# Side-chain preferences of a minibinder against a Hahella phosphatase-like domain

The target was the beta-lactamase hydrolase-like protein phosphatase-like domain-containing protein from Hahella, and the sequence used may represent a single domain of it.

Target sequence: MAFITSRRRLTVSITRLAIDFYVTSSLSSDELEAAAQLGVRSIVNNEPDQEAESESLRRGADALGLSYHSVPSHINADEQTQISSFIDIMEHCEKPVLAFCRSVSNGISLWVMSETRHK

Its site was largely helical and was engaged by two helices of an 87-residue minibinder.

Starting binder sequence: SKERLKNIIRGMIQLAIHGKEEVENGEDDEEDLKKFLKVMDSLEEAHKGMSKKDRKEYKKLKKGVQNKDEDAFEKLKKLMEKLLKEL

This is the structural model for those sequences.
Amino acid sequence: MAFITSRRRLTVSITRLAIDFYVTSSLSSDELEAAAQLGVRSIVNNEPDQEAESESLRRGADALGLSYHSVPSHINADEQTQISSFIDIMEHCEKPVLAFCRSVSNGISLWVMSETRHK
Amino acid sequence: SKERLKNIIRGMIQLAIHGKEEVENGEDDEEDLKKFLKVMDSLEEAHKGMSKKDRKEYKKLKKGVQNKDEDAFEKLKKLMEKLLKEL
């Protein structure tokens, strides 16, 4: 009788946009573990309105040795400040990056803008 | 740098793919569209070496994207693929 050893299948939605940049529309412990396995060094959370989830994710990232960054929430900052914060984080954080955005298109747009503003 | 321009173009290819899908599904967001158009402006400025013909087509495609024309997204993807290959 053949025994098939199966690992628990992790369902993650991580898209690689470049050698050093990934985007996801879902960020949980599964994505953090997948990011660590991919060699990601920094997590950038562009959806900070999920405050309780953010603290859990920050601790999970710390446990995996990943840096965790978040942009100011919509409640506390206007859109221009949030865009500028993302760009500043991207200019200085350790690569590769996994960025979380509710919209994949928004995440790609922010990344491209950071690429055009490289100092 | 040449590598940064390639990344900008790769990003635009992905934006075109996802933007078309979002318009097809009625899931497009006006704020995301505004950012898309800003990215198109930034790419045009960053790619100084784009031919006059390609720049004219790019400007036409920007108008199509602004109007949520699905064909404009597909043509933009193809133009970006051509430009990436030329670099």
């Amino acid at each position: 009788m053949a025994f098939i050893t199966s690992r628990r299948r992790l369902t993650v939605s991580i898209t690689r946009l470049a050698i050093d940049f990934y985007v996801t529309s879902s960020l949980s412990s599964d994505e953090l573990e997948a990011a660590a396995q991919l060699g990601v060094r920094s997590i950038v959370n562009n959806e900070p309105d999920q405050e309780a989830e953010s603290e859990s994710l920050r601790r999970g990232a710390d446990a995996l040795g990943l840096s965790y960054h978040s942009v100011p929430s919509h409640i506390n900052a206007d859109e221009q400040t949030q865009i500028s914060s993302f760009i500043d984080i991207m200019e200085h954080c350790e690569k590769p990056v996994l960025a979380f955005c509710r919209s994949v298109s928004n995440g790609i747009s922010l990344w491209v803008m950071s690429e055009t503003r490289h100092k | 740098s040449k590598e940064r321009l390639k990344n900008i173009i790769r990003g635009m290819i992905q934006l075109a793919i996802h933007g078309k899908e979002e318009v097809e599904n009625g899931e497009d967001d006006e704020e995301d569209l505004k950012k898309f158009l800003k990215v198109m402006d930034s790419l045009e400025e960053a790619h100084k070496g784009m031919s006059k013909k390609d720049r004219k087509e790019y400007k036409k495609l920007k108008k199509g994207v602004q109007n949520k024309d699905e064909d404009a997204f597909e043509k933009l993807k193809k133009l970006m693929e051509k430009l990436l290959k030329e670099l």

The site centred on target residues R102 to H118, where hydrophobic side chains such as I108, V112 and M113 lay among polar ones, with target E79 and I83 nearby. Each step made one or more swaps in the binder and was compared with the baseline, the best design up to that point. All structures and outcomes were computational predictions, and none was measured in an assay.

## The centre of the interface

The first step made I8A in helix 1, where the isoleucine had rested against target V112, E115 and T116. Predicted target engagement improved relative to the starting design, and the swap was carried forward. The alanine only grazed those residues, while binder S42 gained a hydrogen bond to target T116 and binder A46 packed against it. Removing bulk from helix 1 may have let helix 2 settle more closely.

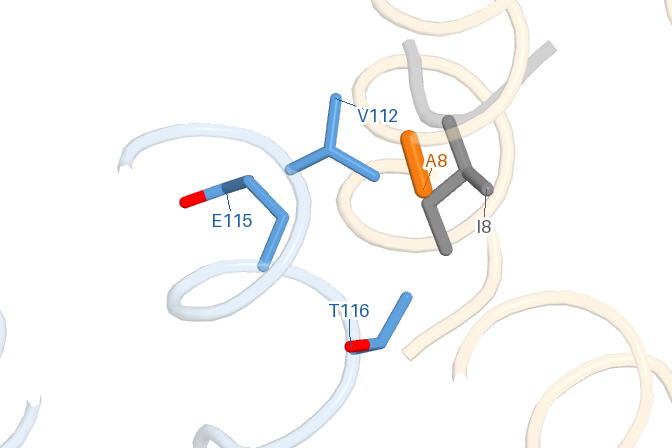
The I8A swap beside target V112, E115 and T116, with the old side chain in gray, the new one in orange and target residues in blue. The close-ups each come from a single predicted structure, whose polar contacts are dashed; the text goes by what most predictions agree on, which may be fewer bonds.

G11I/S42Q replaced a helix 1 glycine lying lightly against target I108, W111 and V112, and the serine bonded to target T116. Predicted affinity fell far below the baseline, and the pair was discarded. The variant could not be placed confidently on the target. A branched isoleucine may have crowded a close approach, but the effects of the two swaps could not be separated.

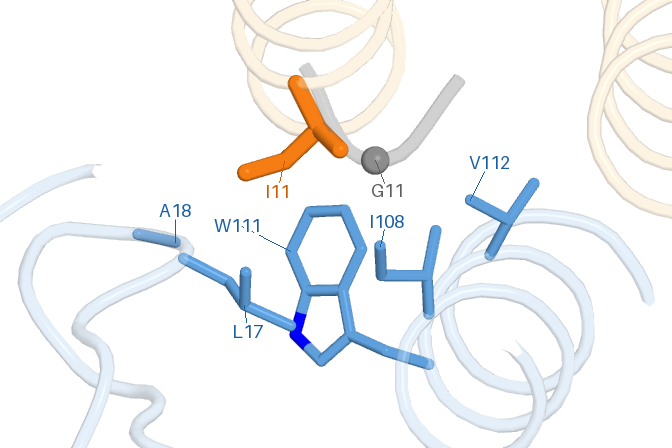
The G11I swap with target L17, A18, I108, W111 and V112.

L15T/V39M altered a helix 1 leucine touching target S105 and I108 and a helix 2 valine touching target S109, V112 and M113. The modelled interaction was essentially unaffected, so the baseline stood. The threonine retained only target I108, whereas the methionine kept the valine's partners, perhaps because its flexible chain could adapt to the available space.

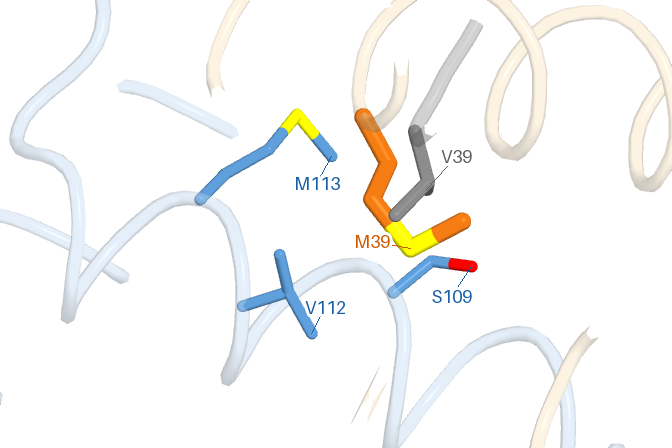
The V39M swap with target S109, V112 and M113.

V39A shortened the same valine, which still lay against target S109, V112 and M113. Computed engagement improved, and this variant became the baseline. The alanine kept target S109 and V112 but released M113. Elsewhere, binder H18 regained contact with target I108 and binder D29 formed a salt bridge with target R102, although binder K35 lost its hydrogen bond to target N106. A small, helix-favoring residue plausibly allowed better seating of the surrounding interface.

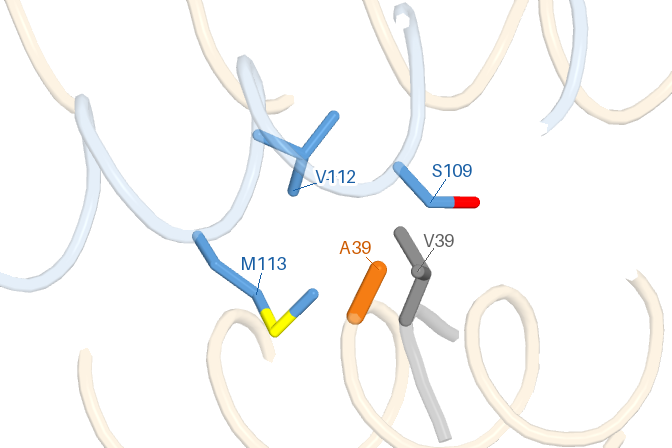
The V39A swap beside target S109, V112 and M113.

K35Q/A39F changed that alanine, in contact with target S109 and V112, and a lysine that formed a salt bridge with target E79 while lying along N106, S109, L110 and M113. The predicted interaction suffered severely, and neither swap was kept. No reliable binding arrangement emerged. A rigid ring at binder position 39 may have been too large, though loss of the lysine's contacts could also have contributed.

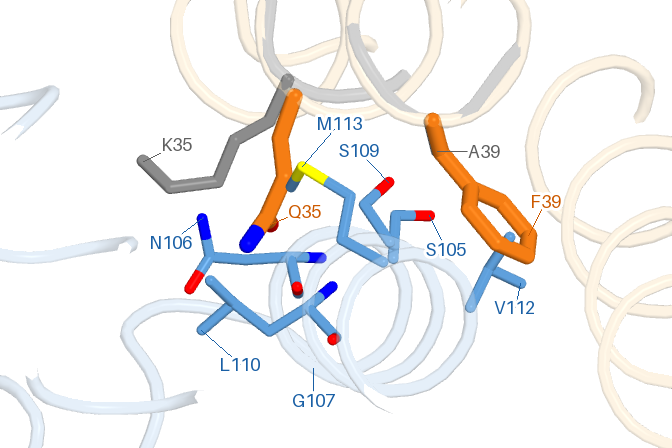
The K35Q/A39F variant laid onto the earlier design's pose, with target residues including N106, S109, L110, V112 and M113.

G11A/K35F replaced the same lysine, paired with target E79, and the glycine near target I108, W111 and V112. Predicted affinity climbed, and both swaps entered the baseline. The alanine made only marginal contact, while the phenylalanine packed against target E79, I83 and L110. Binder K34 gained a salt bridge to target E79, and binder K38 lost its own but reached target M113. Covering a hydrophobic patch with the ring was a plausible explanation, although this step isolated neither swap.

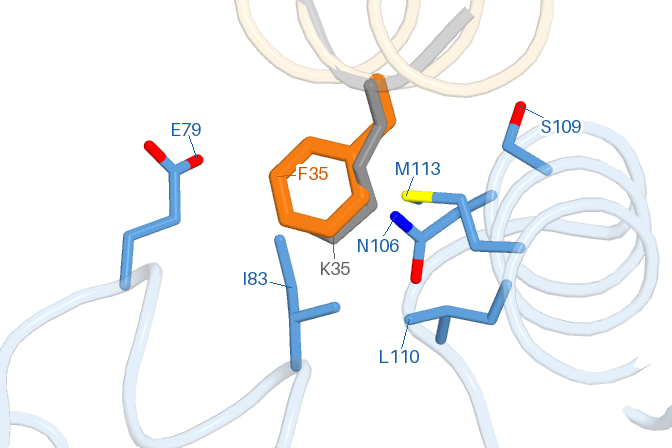
The K35F swap among target E79, I83, N106, S109, L110 and M113.

F36K changed a helix 2 residue linked to target S109 by a backbone hydrogen bond. Modelled engagement was comparable to the baseline, which was retained. The backbone bond persisted and the lysine added a hydrogen bond to target S105, but binder E22 and L15 lost their contacts with that serine. These changes may have offset each other.

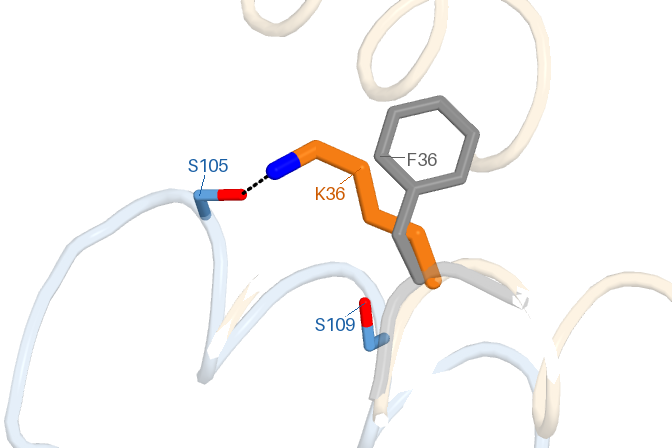
The F36K swap with target S105 and S109.

A8Y replaced the alanine that grazed target V112, E115 and T116. Predicted affinity dropped sharply, and the alanine stayed. The tyrosine packed against target E115 and T116 and hydrogen-bonded to the E115 backbone. However, binder R4 lost its packing on target E115 and H118, and binder N7 lost its hydrogen bond to target E115. Together with I8A, this suggested that bulk here disturbed the surrounding fit, even when the larger residue made contacts of its own.

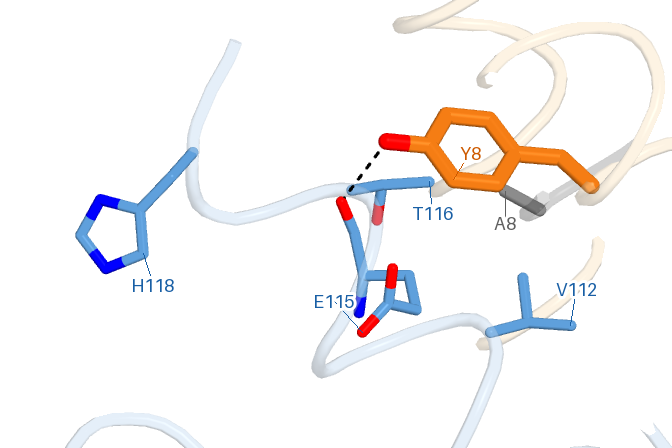
The A8Y swap beside target V112, E115, T116 and H118.

## The hydrophobic patch and the rim

H18E replaced a helix 1 histidine resting on target V104 and I108. The computed interaction was largely unaffected, and the baseline was unchanged. The glutamate only brushed target V104, S105 and I108, implying that the histidine's packing had contributed little.

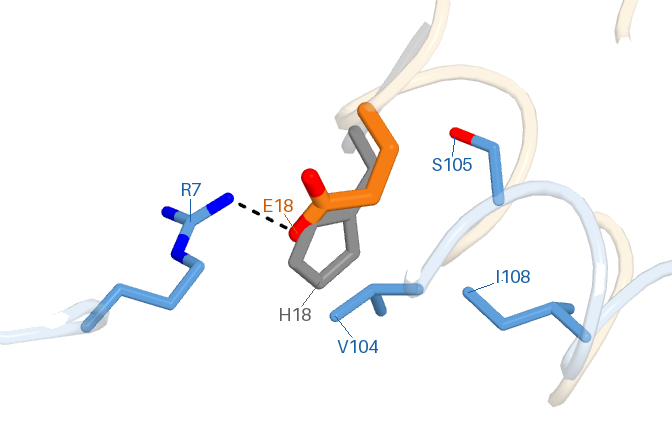
The H18E swap with target R7, V104, S105 and I108.

F35R/A46L changed the phenylalanine on target E79, I83 and L110 and the alanine on target T116. Predicted engagement was reduced, and the pair was dropped. The arginine formed a salt bridge with target E79, hydrogen-bonded to N106 and kept L110, but no longer reached I83. The leucine still touched target T116. Polar bonds may have been a poor exchange for hydrophobic coverage, although added bulk at binder position 46 could also have been responsible.

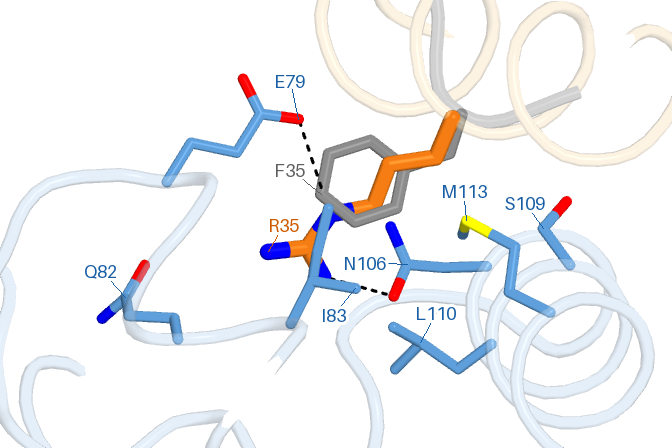
The F35R swap among target residues including E79, I83, N106 and L110.

H18Y returned to the histidine lying on target V104 and I108. Predicted affinity was preserved, and the baseline stood. The tyrosine packed against the same two residues. Since both a larger ring and an acidic side chain were tolerated, this binder position appeared permissive.

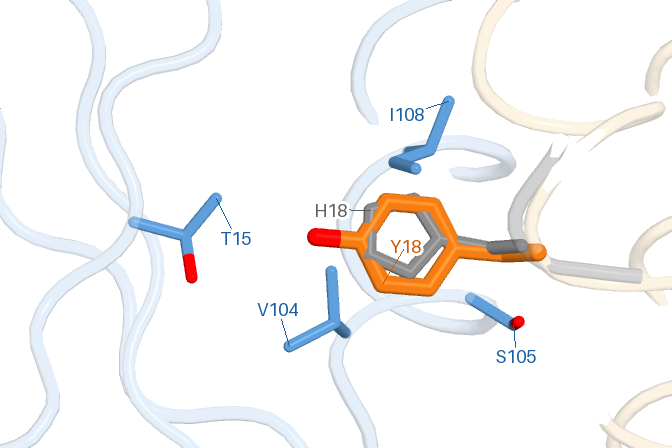
The H18Y swap with target T15, V104, S105 and I108.

E31W replaced a helix 2 glutamate that touched target R102 and sat near the like charge of target E79. The modelled interaction was little affected, and the swap was not adopted. The tryptophan spread across target A77, D78, E79 and R102. The contacts did not explain why relieving a possible repulsion and adding packing brought no benefit.

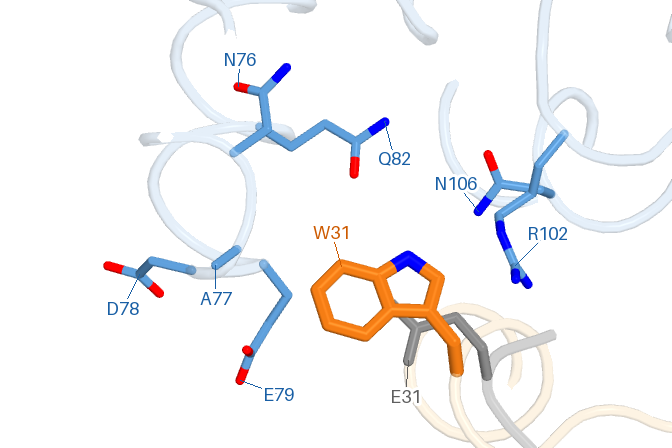
The E31W swap beside target residues including A77, D78, E79 and R102.

F35L exchanged the ring that lay against target E79, I83 and L110. Computed engagement was comparable to the baseline, so the phenylalanine remained. The leucine held target I83 and L110 and also reached N106, S109 and M113, while binder K38 formed a salt bridge with target E79. Hydrophobic character therefore seemed to matter more here than aromaticity.

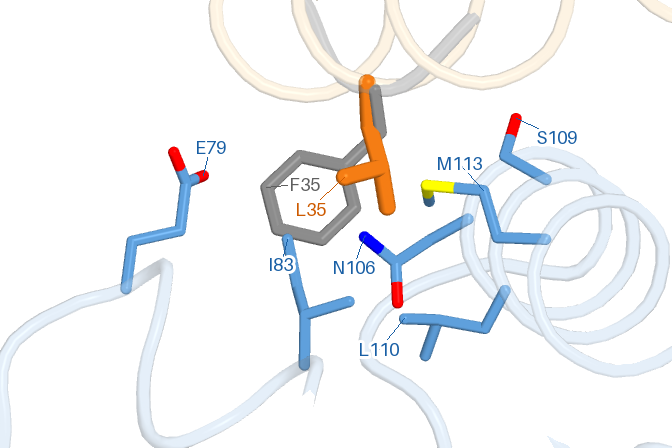
The F35L swap among target E79, I83, N106, S109, L110 and M113.

K34R altered the neighboring lysine, which packed against target E79 and formed a salt bridge with it. Predicted affinity held steady, and the baseline was kept. The arginine reproduced both interactions, and binder E31 gained a salt bridge to target R102. Either positive side chain apparently suited this acidic neighbor.

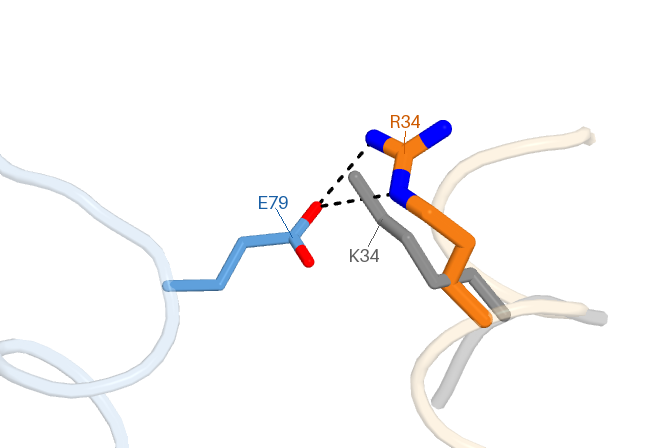
The K34R swap with target E79.

## Contacts along the main target helix

E22S/S42Y changed a glutamate hydrogen-bonded to target S105 and a serine that touched target M113 and bonded to T116 and R117. The predicted interaction was about the same, and neither swap was carried forward. The new serine had no stable target contact, while the tyrosine packed against target M113 and R117 and hydrogen-bonded to Q80. The original hydrogen bonds were either dispensable or compensated by the tyrosine's contacts.

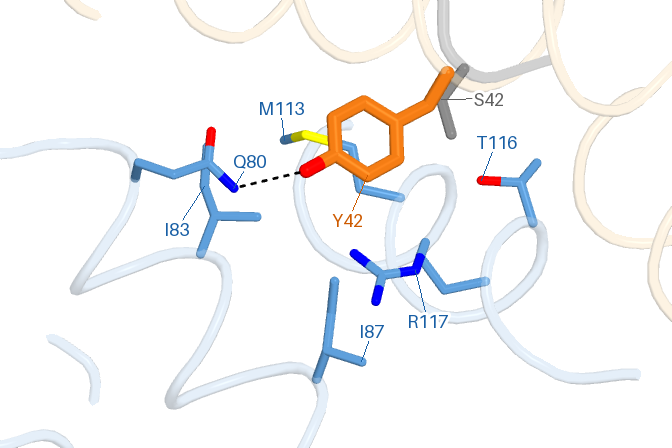
The S42Y swap with target Q80, I83, I87, M113, T116 and R117.

M12Y replaced a helix 1 methionine resting on target V112. Modelled engagement was reduced, and the methionine was retained. The tyrosine still touched target V112, while binder N7 lost its packing on target E115 and binder R4 gained a bond to that residue's backbone. A rigid ring may have fitted less well than a flexible chain, but these small contact changes gave no firm explanation.

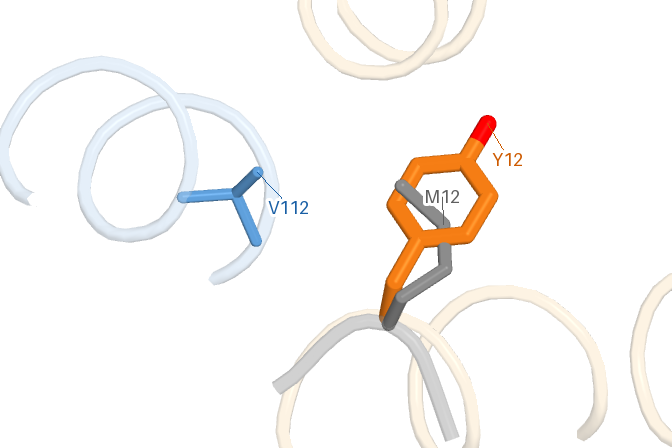
The M12Y swap beside target V112.

F35Q changed only the phenylalanine covering target E79, I83 and L110. Predicted affinity fell, and the baseline stood. The glutamine made only glancing contacts with target E79, I83, N106, S109 and M113. Binder K34 also lost its salt bridge to target E79, and binder F36 its backbone hydrogen bond to target S109. Set against the tolerated leucine, this result suggested that the patch needed a nonpolar partner, which may also have steadied neighboring contacts.

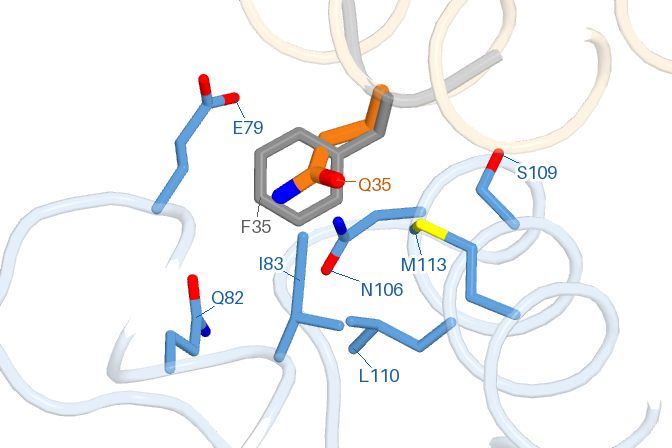
The F35Q swap among target residues including E79, I83, L110 and M113.

## The interface as a whole

The best design carried I8A/G11A/K35F/V39A. Its predicted binding was far better than that of the starting design, and its interface was modelled with confidence.

Final binder sequence: SKERLKNAIRAMIQLAIHGKEEVENGEDDEEDLKFFLKAMDSLEEAHKGMSKKDRKEYKKLKKGVQNKDEDAFEKLKKLMEKLLKEL

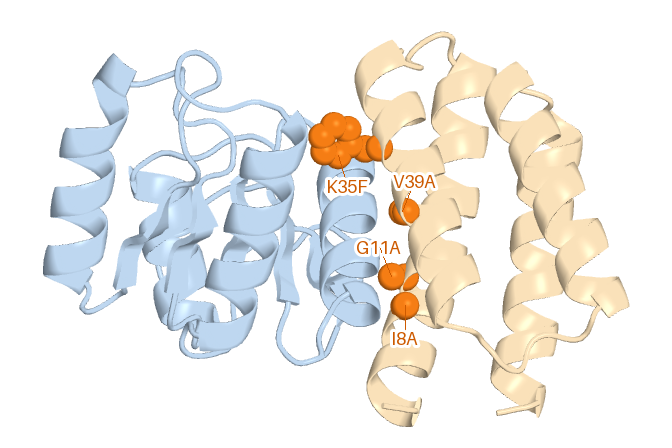
The whole final complex, with the target in pale blue, the binder in pale orange and side chains that differ from the start as orange spheres.

The predictions favored a binder with small side chains facing the target helix around V112 and a larger hydrophobic one over target I83 and L110. Alanine was preferred at binder positions 8 and 39, each supported by a single swap. Alanine also fitted at position 11, although its own contribution was unresolved. At binder position 35, phenylalanine and leucine served about equally, and at position 12 methionine was preferred to tyrosine.

Around this centre, binder D29 and D32 paired with target R102, binder N7 bonded to target E115, and either lysine or arginine at binder position 34 met target E79. Binder positions 15, 18, 22, 31, 36 and 42 each accepted a substitution without clear predicted gain. The predictions argued against bulk at position 8 and a polar residue at position 35. Isoleucine at 11, phenylalanine at 39, glutamine at 42 and leucine at 46 also warranted caution, though each was tested only within an unfavorable pair. Overall, the models appeared to reward close seating of the two binder helices and coverage of the hydrophobic patch more than added contacts at the rim.